# Mutating a helical minibinder against a Cystobacterineae response regulator

A loop phenylalanine marks this site on a response regulator from Cystobacterineae, its backbone open to hydrogen bonding beside a nonpolar patch edged with acidic residues. All structures here are computed, so every effect on binding is a prediction rather than a measurement.

Target sequence: MGPVLIVDDEFGIVEAVRDLLSDEGYRTATALNGRDALERMRQERPSMILLDYMMPVLNGPGVLESMQKDPALRDVPVVMMSASPPDFWQHLPCAGFLPKPFDIEQLLDVVRRMIGPPPLTH

Starting 71-residue minibinder: HIPTPGESEEMERRRAEDYRRRRKEYQEELPFLEQERKELLKLPDDGAGARRLAEVKRAIKEARLIIAQLQ

Folding the sequences together gives this model.
Amino acid sequence: MGPVLIVDDEFGIVEAVRDLLSDEGYRTATALNGRDALERMRQERPSMILLDYMMPVLNGPGVLESMQKDPALRDVPVVMMSASPPDFWQHLPCAGFLPKPFDIEQLLDVVRRMIGPPPLTH
Amino acid sequence: HIPTPGESEEMERRRAEDYRRRRKEYQEELPFLEQERKELLKLPDDGAGARRLAEVKRAIKEARLIIAQLQ
């Protein structure tokens, strides 16, 4: 199972989410902008992506567009994170949405829905 | 019933207001949680102490997650 890729330009969010998912037993990878996120996806295909909507350099929609153009990444589930979701978010090519602020239970619920429970032992 | 765009925005606004209230509580409680974690780490590990330590660690992580999202 590939890592959960966490993409947000706010280091505090990336660190907190990584710690929470790692404690649950998920493999994780992180990126602080959309361009770095695409680079990491090509290095190792993630099982899913938690993708911030508003980021400098390459924003969430830009990352989604690039993934749609790549057959290897097109089917990776993407969950968008945003404090101010646009009205048309349901038309974006993503699998779900986490409105900020979200708590631990909302985070874990969406991850389990997308990729199932973590591969903990053995 | 399918929520209108305005109803969806209202639901998210209420959630955000609730979390802002919780964020303030976490900001005020975080120093006490950190102190409790330090004190629990000094004690011999037993069932009740281990359970409380896990609860405190989780509460600290939740507080940091909420604070980070709302600055």
């Amino acid at each position: 199972m590939g890592p959960v890729l966490i993409v947000d330009d706010e280091f505090g969010i990336v660190e907190a989410v990584r710690d929470l998912l790692s404690d649950e037993g998920y493999r994780t990878a992180t990126a602080l902008n959309g361009r770095d996120a695409l680079e990491r996806m090509r290095q190792e295909r993630p099982s899913m992506i938690l993708l911030d909507y508003m980021m400098p350099v390459l924003n969430g929609p830009g990352v989604l567009e690039s993934m749609q153009k790549d057959p290897a990444l097109r089917d990776v589930p993407v969950v968008m994170m945003s404090a101010s979701p646009p009205d048309f978010w349901q038309h974006l090519p993503c699998a779900g949405f986490l409105p900020k602020p979200f708590d631990i239970e909302q985070l874990l619920d969406v991850v389990r829905r997308m990729i199932g429970p973590p591969p903990l032992t053995h | 019933h399918i929520p209108t765009p305005g109803e969806s925005e209202e639901m998210e606004r209420r959630r955000a207001e609730d979390y802002r209230r919780r964020r303030k509580e976490y900001q005020e409680e975080l120093p006490f949680l950190e102190q409790e974690r330090k004190e629990l780490l000094k004690l011999p590990d037993d069932g009740a102490g281990a359970r409380r330590l896990a609860e405190v660690k989780r509460a600290i992580k939740e507080a940091r997650l909420i604070i980070a999202q709302l600055q």

That phenylalanine is target F102, and the binder faces the site mainly with its second helix. Each mutant is made from, and compared with, the working design, meaning the best so far.

## R58F

Binder R58, in helix 2, forms salt bridges with target E24 and E105 and rests against I104. With phenylalanine, the ranking is about the same. The ring keeps only the I104 contact, suggesting that the salt bridges add little.

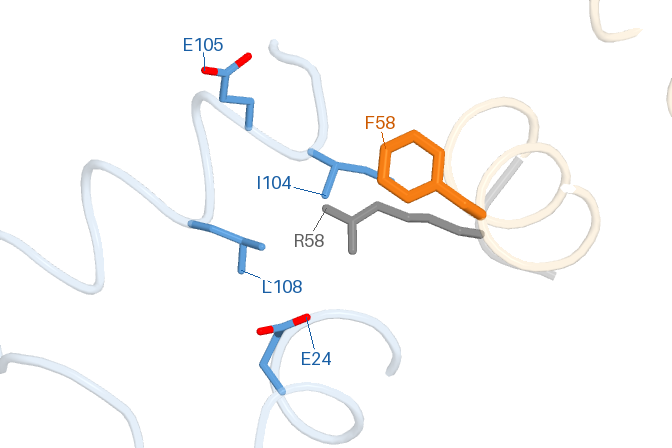
R58F with target E24, I104, E105 and L108, showing the old side chain in gray, the new in orange and target residues in blue. In every panel, a dashed line is a polar contact in that particular model; the text goes by what most predictions agree on, which may be fewer bonds.

## Q69I

At the end of helix 2, Q69 touches target I13, P101 and F102 and hydrogen-bonds to the F102 backbone. The isoleucine mutant ranks worse. It has no reliable pose, but isoleucine's side chain cannot hydrogen-bond, which may explain the drop.

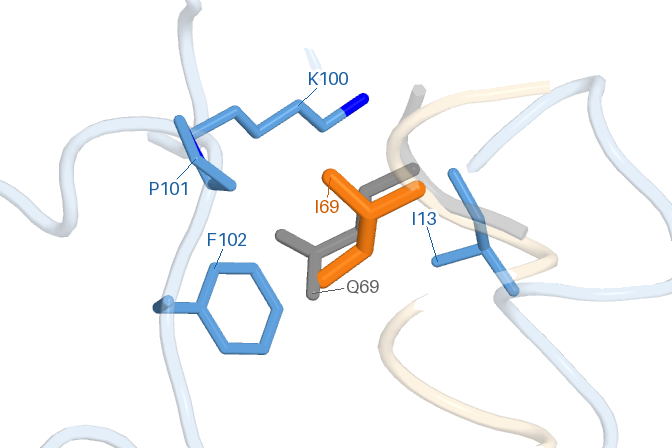
Q69I with target I13, K100, P101 and F102.

## L65F

Binder L65 sits among target A16, L20, F102, D103 and I104. The calculation disfavors phenylalanine here. The resulting placement is uncertain; perhaps the rigid ring is too bulky for the space.

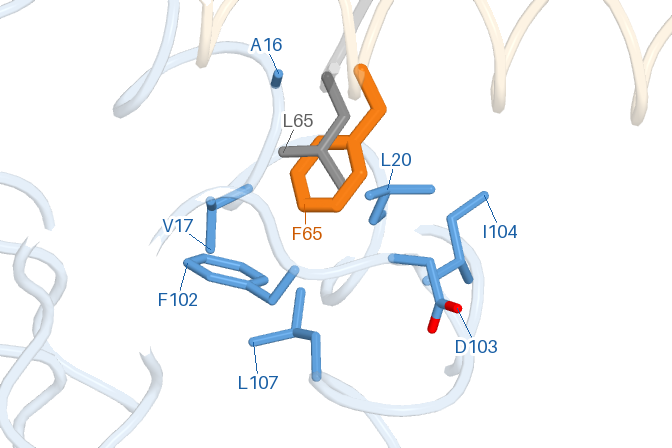
L65F amid target residues including A16, L20, F102 and I104.

## A16F

The binder's own A16, in helix 1, makes no lasting contact with the target. Mutating it to phenylalanine leaves the ranking essentially unchanged. The ring finds no steady partner either, probably because it lies outside the interface.

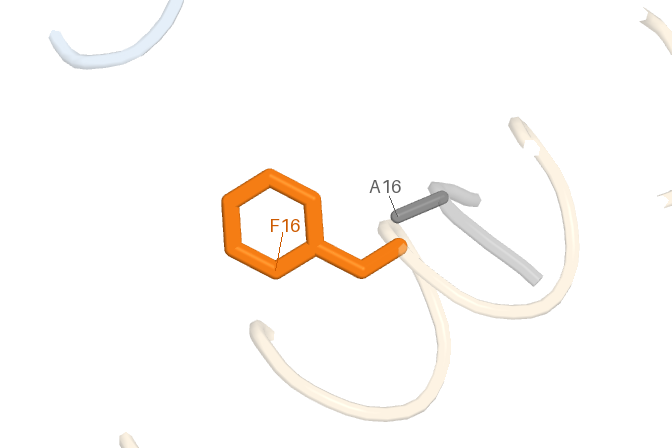
Binder A16F, with the old binder overlaid on the new pose and no target residue close enough to draw.

## Q69L

Leucine now replaces the binder glutamine that bonds to the target F102 backbone. This mutant ranks worse. L69 touches target I13, K100, P101 and F102 but lacks the hydrogen bond, so nonpolar packing apparently cannot substitute for it.

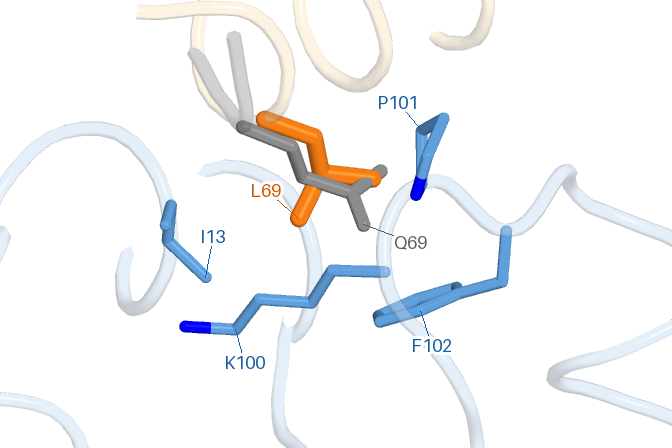
Q69L beside target I13, K100, P101 and F102.

## K61E

Binder K61, in helix 2, lies against target L20 and forms a salt bridge with D23. Reversing its charge is neither favored nor disfavored. E61 loses those interactions and puts a negative charge near D23, so the lysine may have been contributing little.

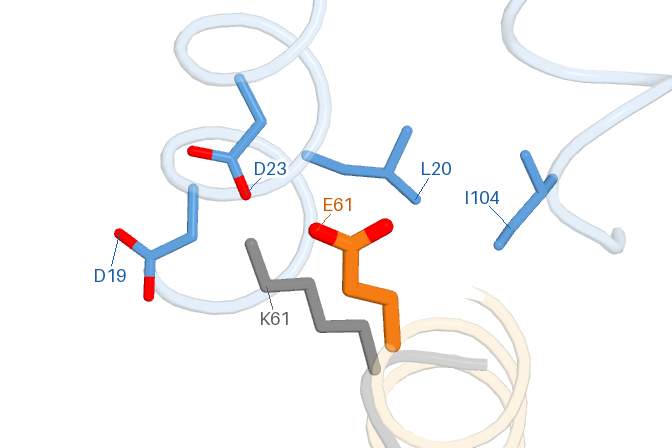
K61E with target D19, L20, D23 and I104.

## E12A

In helix 1, binder E12 only grazes target P85. Alanine ranks about level with it. The shorter side chain has no persistent target contact, consistent with a peripheral position.

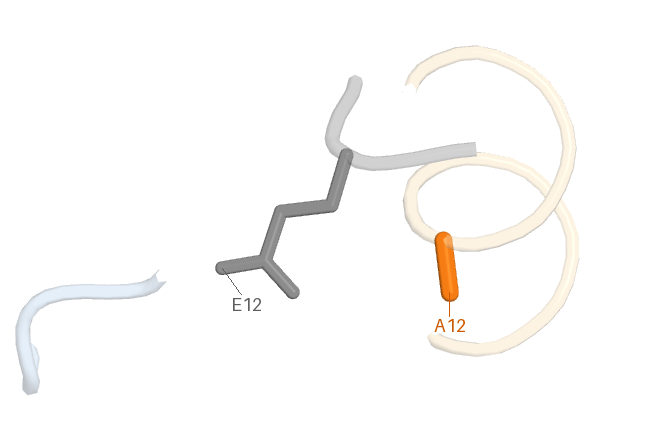
E12A, with the old binder overlaid on the new pose and no target residue within drawing range.

## E62W

Binder E62 leans on target I104, close to the similarly charged D103. Tryptophan in its place is disfavored. No dependable pose emerges, though the indole's bulk may cost more than removing the repulsion gains.

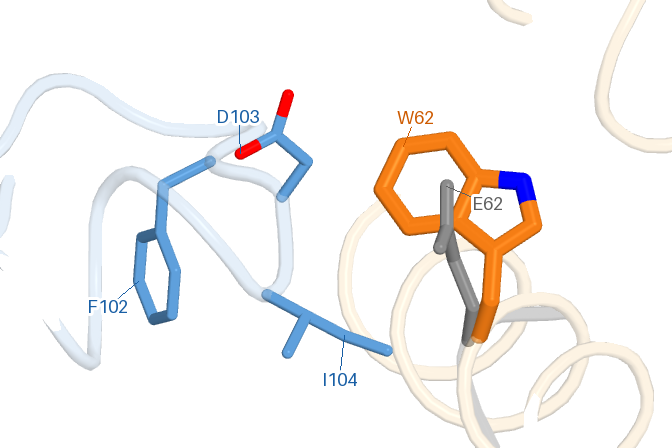
E62W near target F102, D103 and I104.

## L65H

Histidine takes the place of binder L65, between target A16, L20 and the F102 loop. The mutant ranks far worse. Its position on the target is unresolved, but burying a polar ring in largely nonpolar surroundings is a plausible penalty.

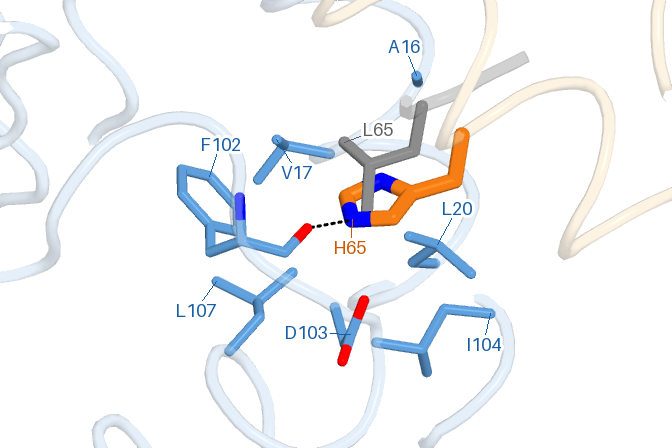
L65H with target residues including V17, L20, F102 and I104.

## Q69W

This mutation puts tryptophan where binder Q69 meets target I13, P101 and F102. The calculation strongly disfavors it. There is no trustworthy pose; the likely problem is losing the amide's backbone bond while adding considerable bulk.

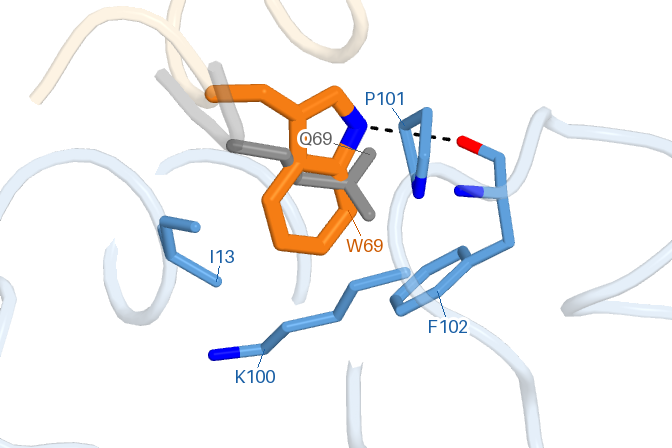
Q69W alongside target I13, K100, P101 and F102.

## L65K

Binder L65, whose neighbors include target L20, F102 and I104, becomes lysine. The result ranks far worse. The complex cannot be modeled with confidence, possibly because the charged amine would have to shed water to enter this patch.

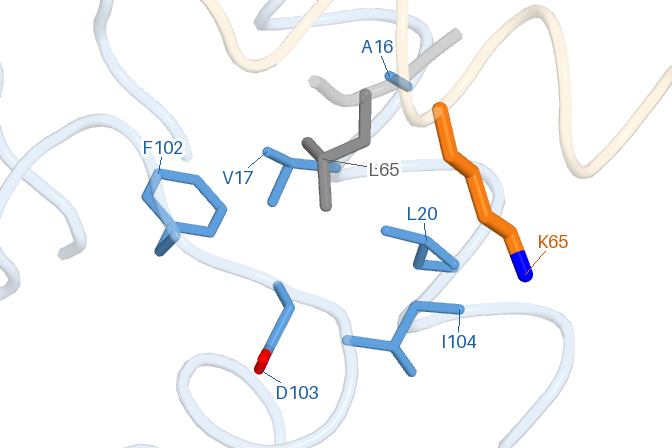
L65K among target residues including A16, L20, F102 and I104.

## K61H

The working design is still the starting sequence, with K61 touching target L20 and pairing with D23. Histidine here ranks better, and K61H is carried forward. H61 lies against target D19, L20 and D23 and hydrogen-bonds to D23, while binder L65 loses contact with target A16 and L20. The ring may suit this helix surface because it combines broader packing with a polar partner for the aspartate.

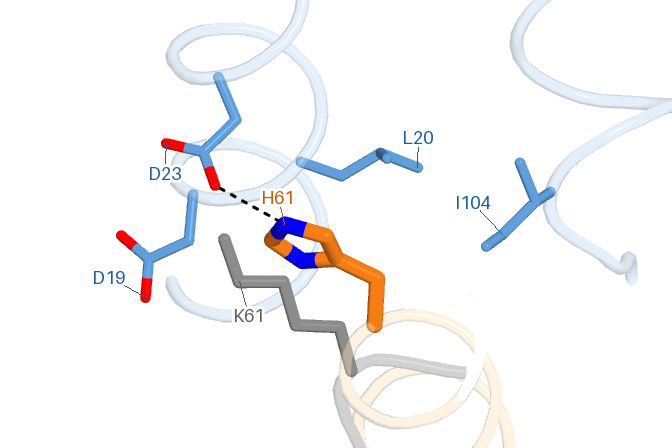
K61H with target D19, L20, D23 and I104.

## I66Q

In the new working design, I66 of helix 2 just brushes target P101 and F102. The calculation favors glutamine, so I66Q is kept alongside K61H. Q66 hydrogen-bonds to the target F102 backbone, and binder E62 now packs against target D103 without the close approach of their charges. The gain probably comes from exchanging an underused nonpolar group for an amide that satisfies the loop backbone, perhaps helped by the eased repulsion.

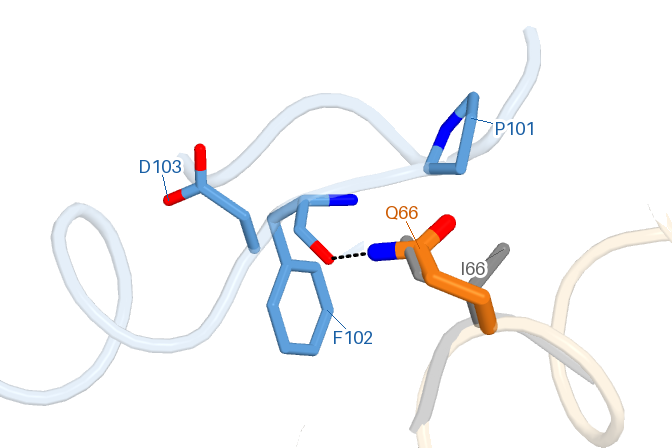
I66Q beside target P101, F102 and D103.

## L65W

Binder L65 now contacts target F102, D103 and I104. Tryptophan ranks far worse. It keeps those contacts, reaches target I13 and V17 and bonds to the F102 backbone, while binder R58 gains a salt bridge to target E105. However, binder Q69 loses its packing against I13 and F102. The large ring seems to gain its contacts at that neighbor's expense.

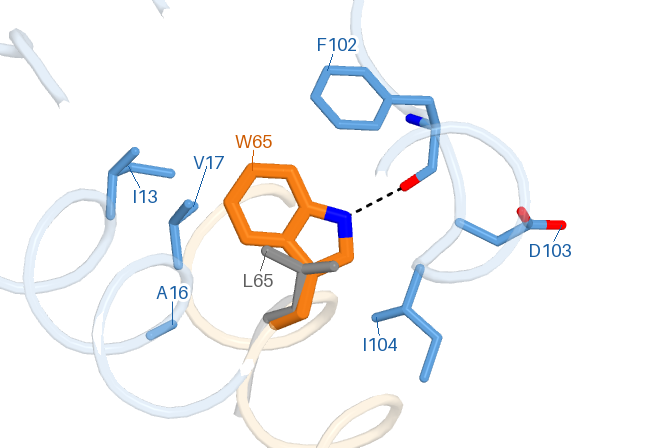
L65W with target residues including I13, V17, F102 and I104.

## H61N

Binder H61 covers target D19 and L20 and hydrogen-bonds to D23. Changing it to asparagine is disfavored. N61 retains the L20 contact and the D23 bond but no longer touches D19, which forms a salt bridge with binder R64. This suggests that histidine's advantage involves ring packing beyond the hydrogen bond.

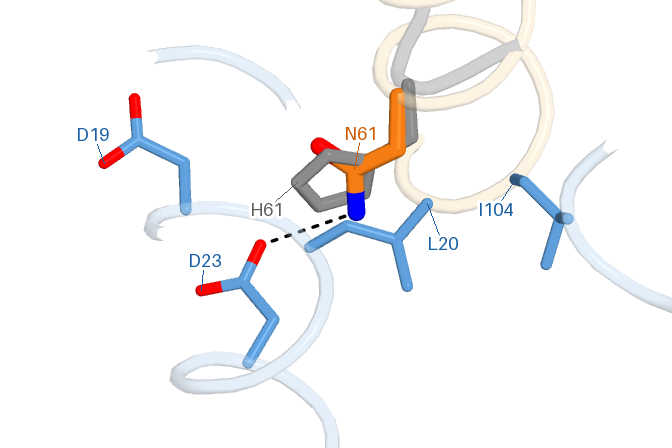
H61N near target D19, L20, D23 and I104.

## L65R

Arginine replaces the binder leucine nestled against target F102, D103 and I104. It is heavily disfavored. No convincing pose results, and even with D103 nearby, a long charged side chain is probably hard to bury.

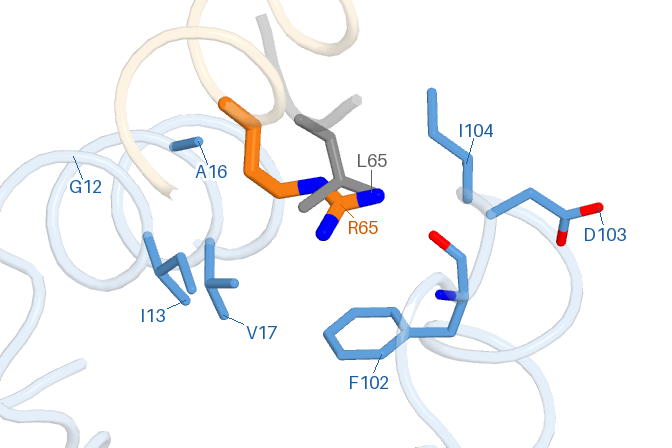
L65R overlaid on the earlier design's pose, with target residues including I13, F102 and I104.

## L65K with H61 and Q66

With H61 and Q66 present, lysine again replaces binder L65 against target F102, D103 and I104. Once more it ranks far worse. The pose remains uncertain, and those mutations apparently cannot offset a charge here.

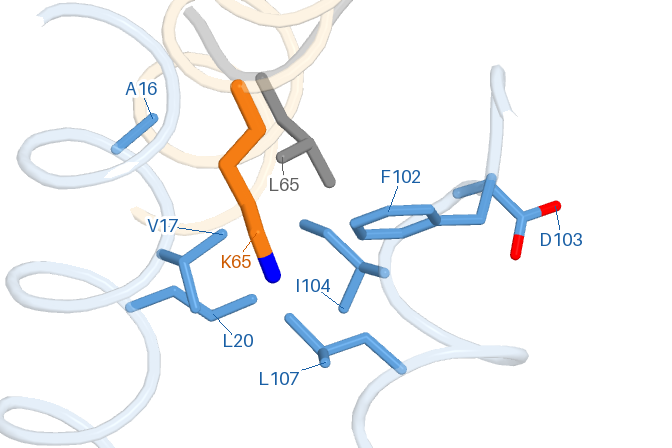
L65K overlaid on the earlier design's pose, with target residues including L20, F102 and I104.

## R64E

Binder R64, in helix 2, makes only glancing contact with target A16. Glutamate hardly changes the ranking. It skims A16 just as lightly, so charge seems unimportant at this position.

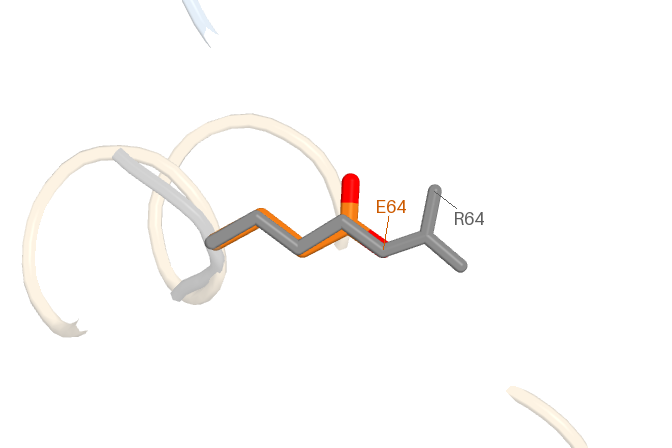
R64E, with no target residue near enough to draw.

## What this target wants from a binder

The best design carries K61H and I66Q, ranks far better than the start, and has a confidently predicted interface.

Final sequence: HIPTPGESEEMERRRAEDYRRRRKEYQEELPFLEQERKELLKLPDDGAGARRLAEVKRAIHEARLQIAQLQ

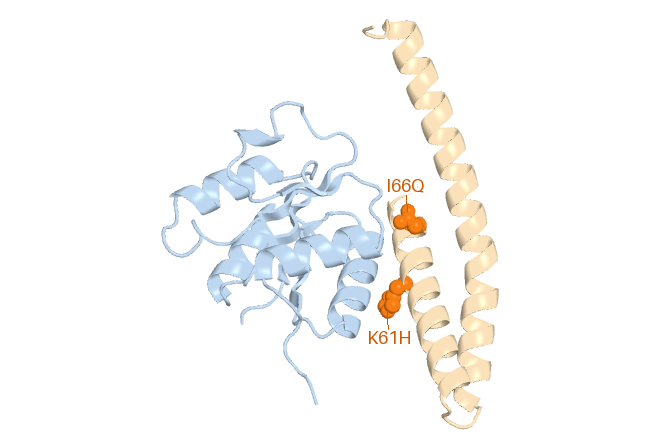
The final complex, with the target pale blue, the binder pale orange and the K61H and I66Q side chains as orange spheres.

The predictions favor an interface carried by binder helix 2, with a medium-sized nonpolar side chain, leucine, at position 65 against target F102, D103 and I104. Beside it they favor glutamines at 66 and 69, whose amides bond to the target F102 backbone. At binder position 61 they favor histidine, which packs against target D19 and L20 while bonding to D23.

Around this core, binder E62 meets target D103 and I104 and bonds to the I104 backbone. Binder R58 also touches target I104, A68 fits against target G12 and I13, and Y19 and L70 rest on target P101.

The calculations argue against rings or positive charges at binder position 65, hydrophobic replacements at 69, tryptophan at 62 and trading histidine for asparagine at 61. The mutations tried at 12, 16, 58 and 64 make little predicted difference.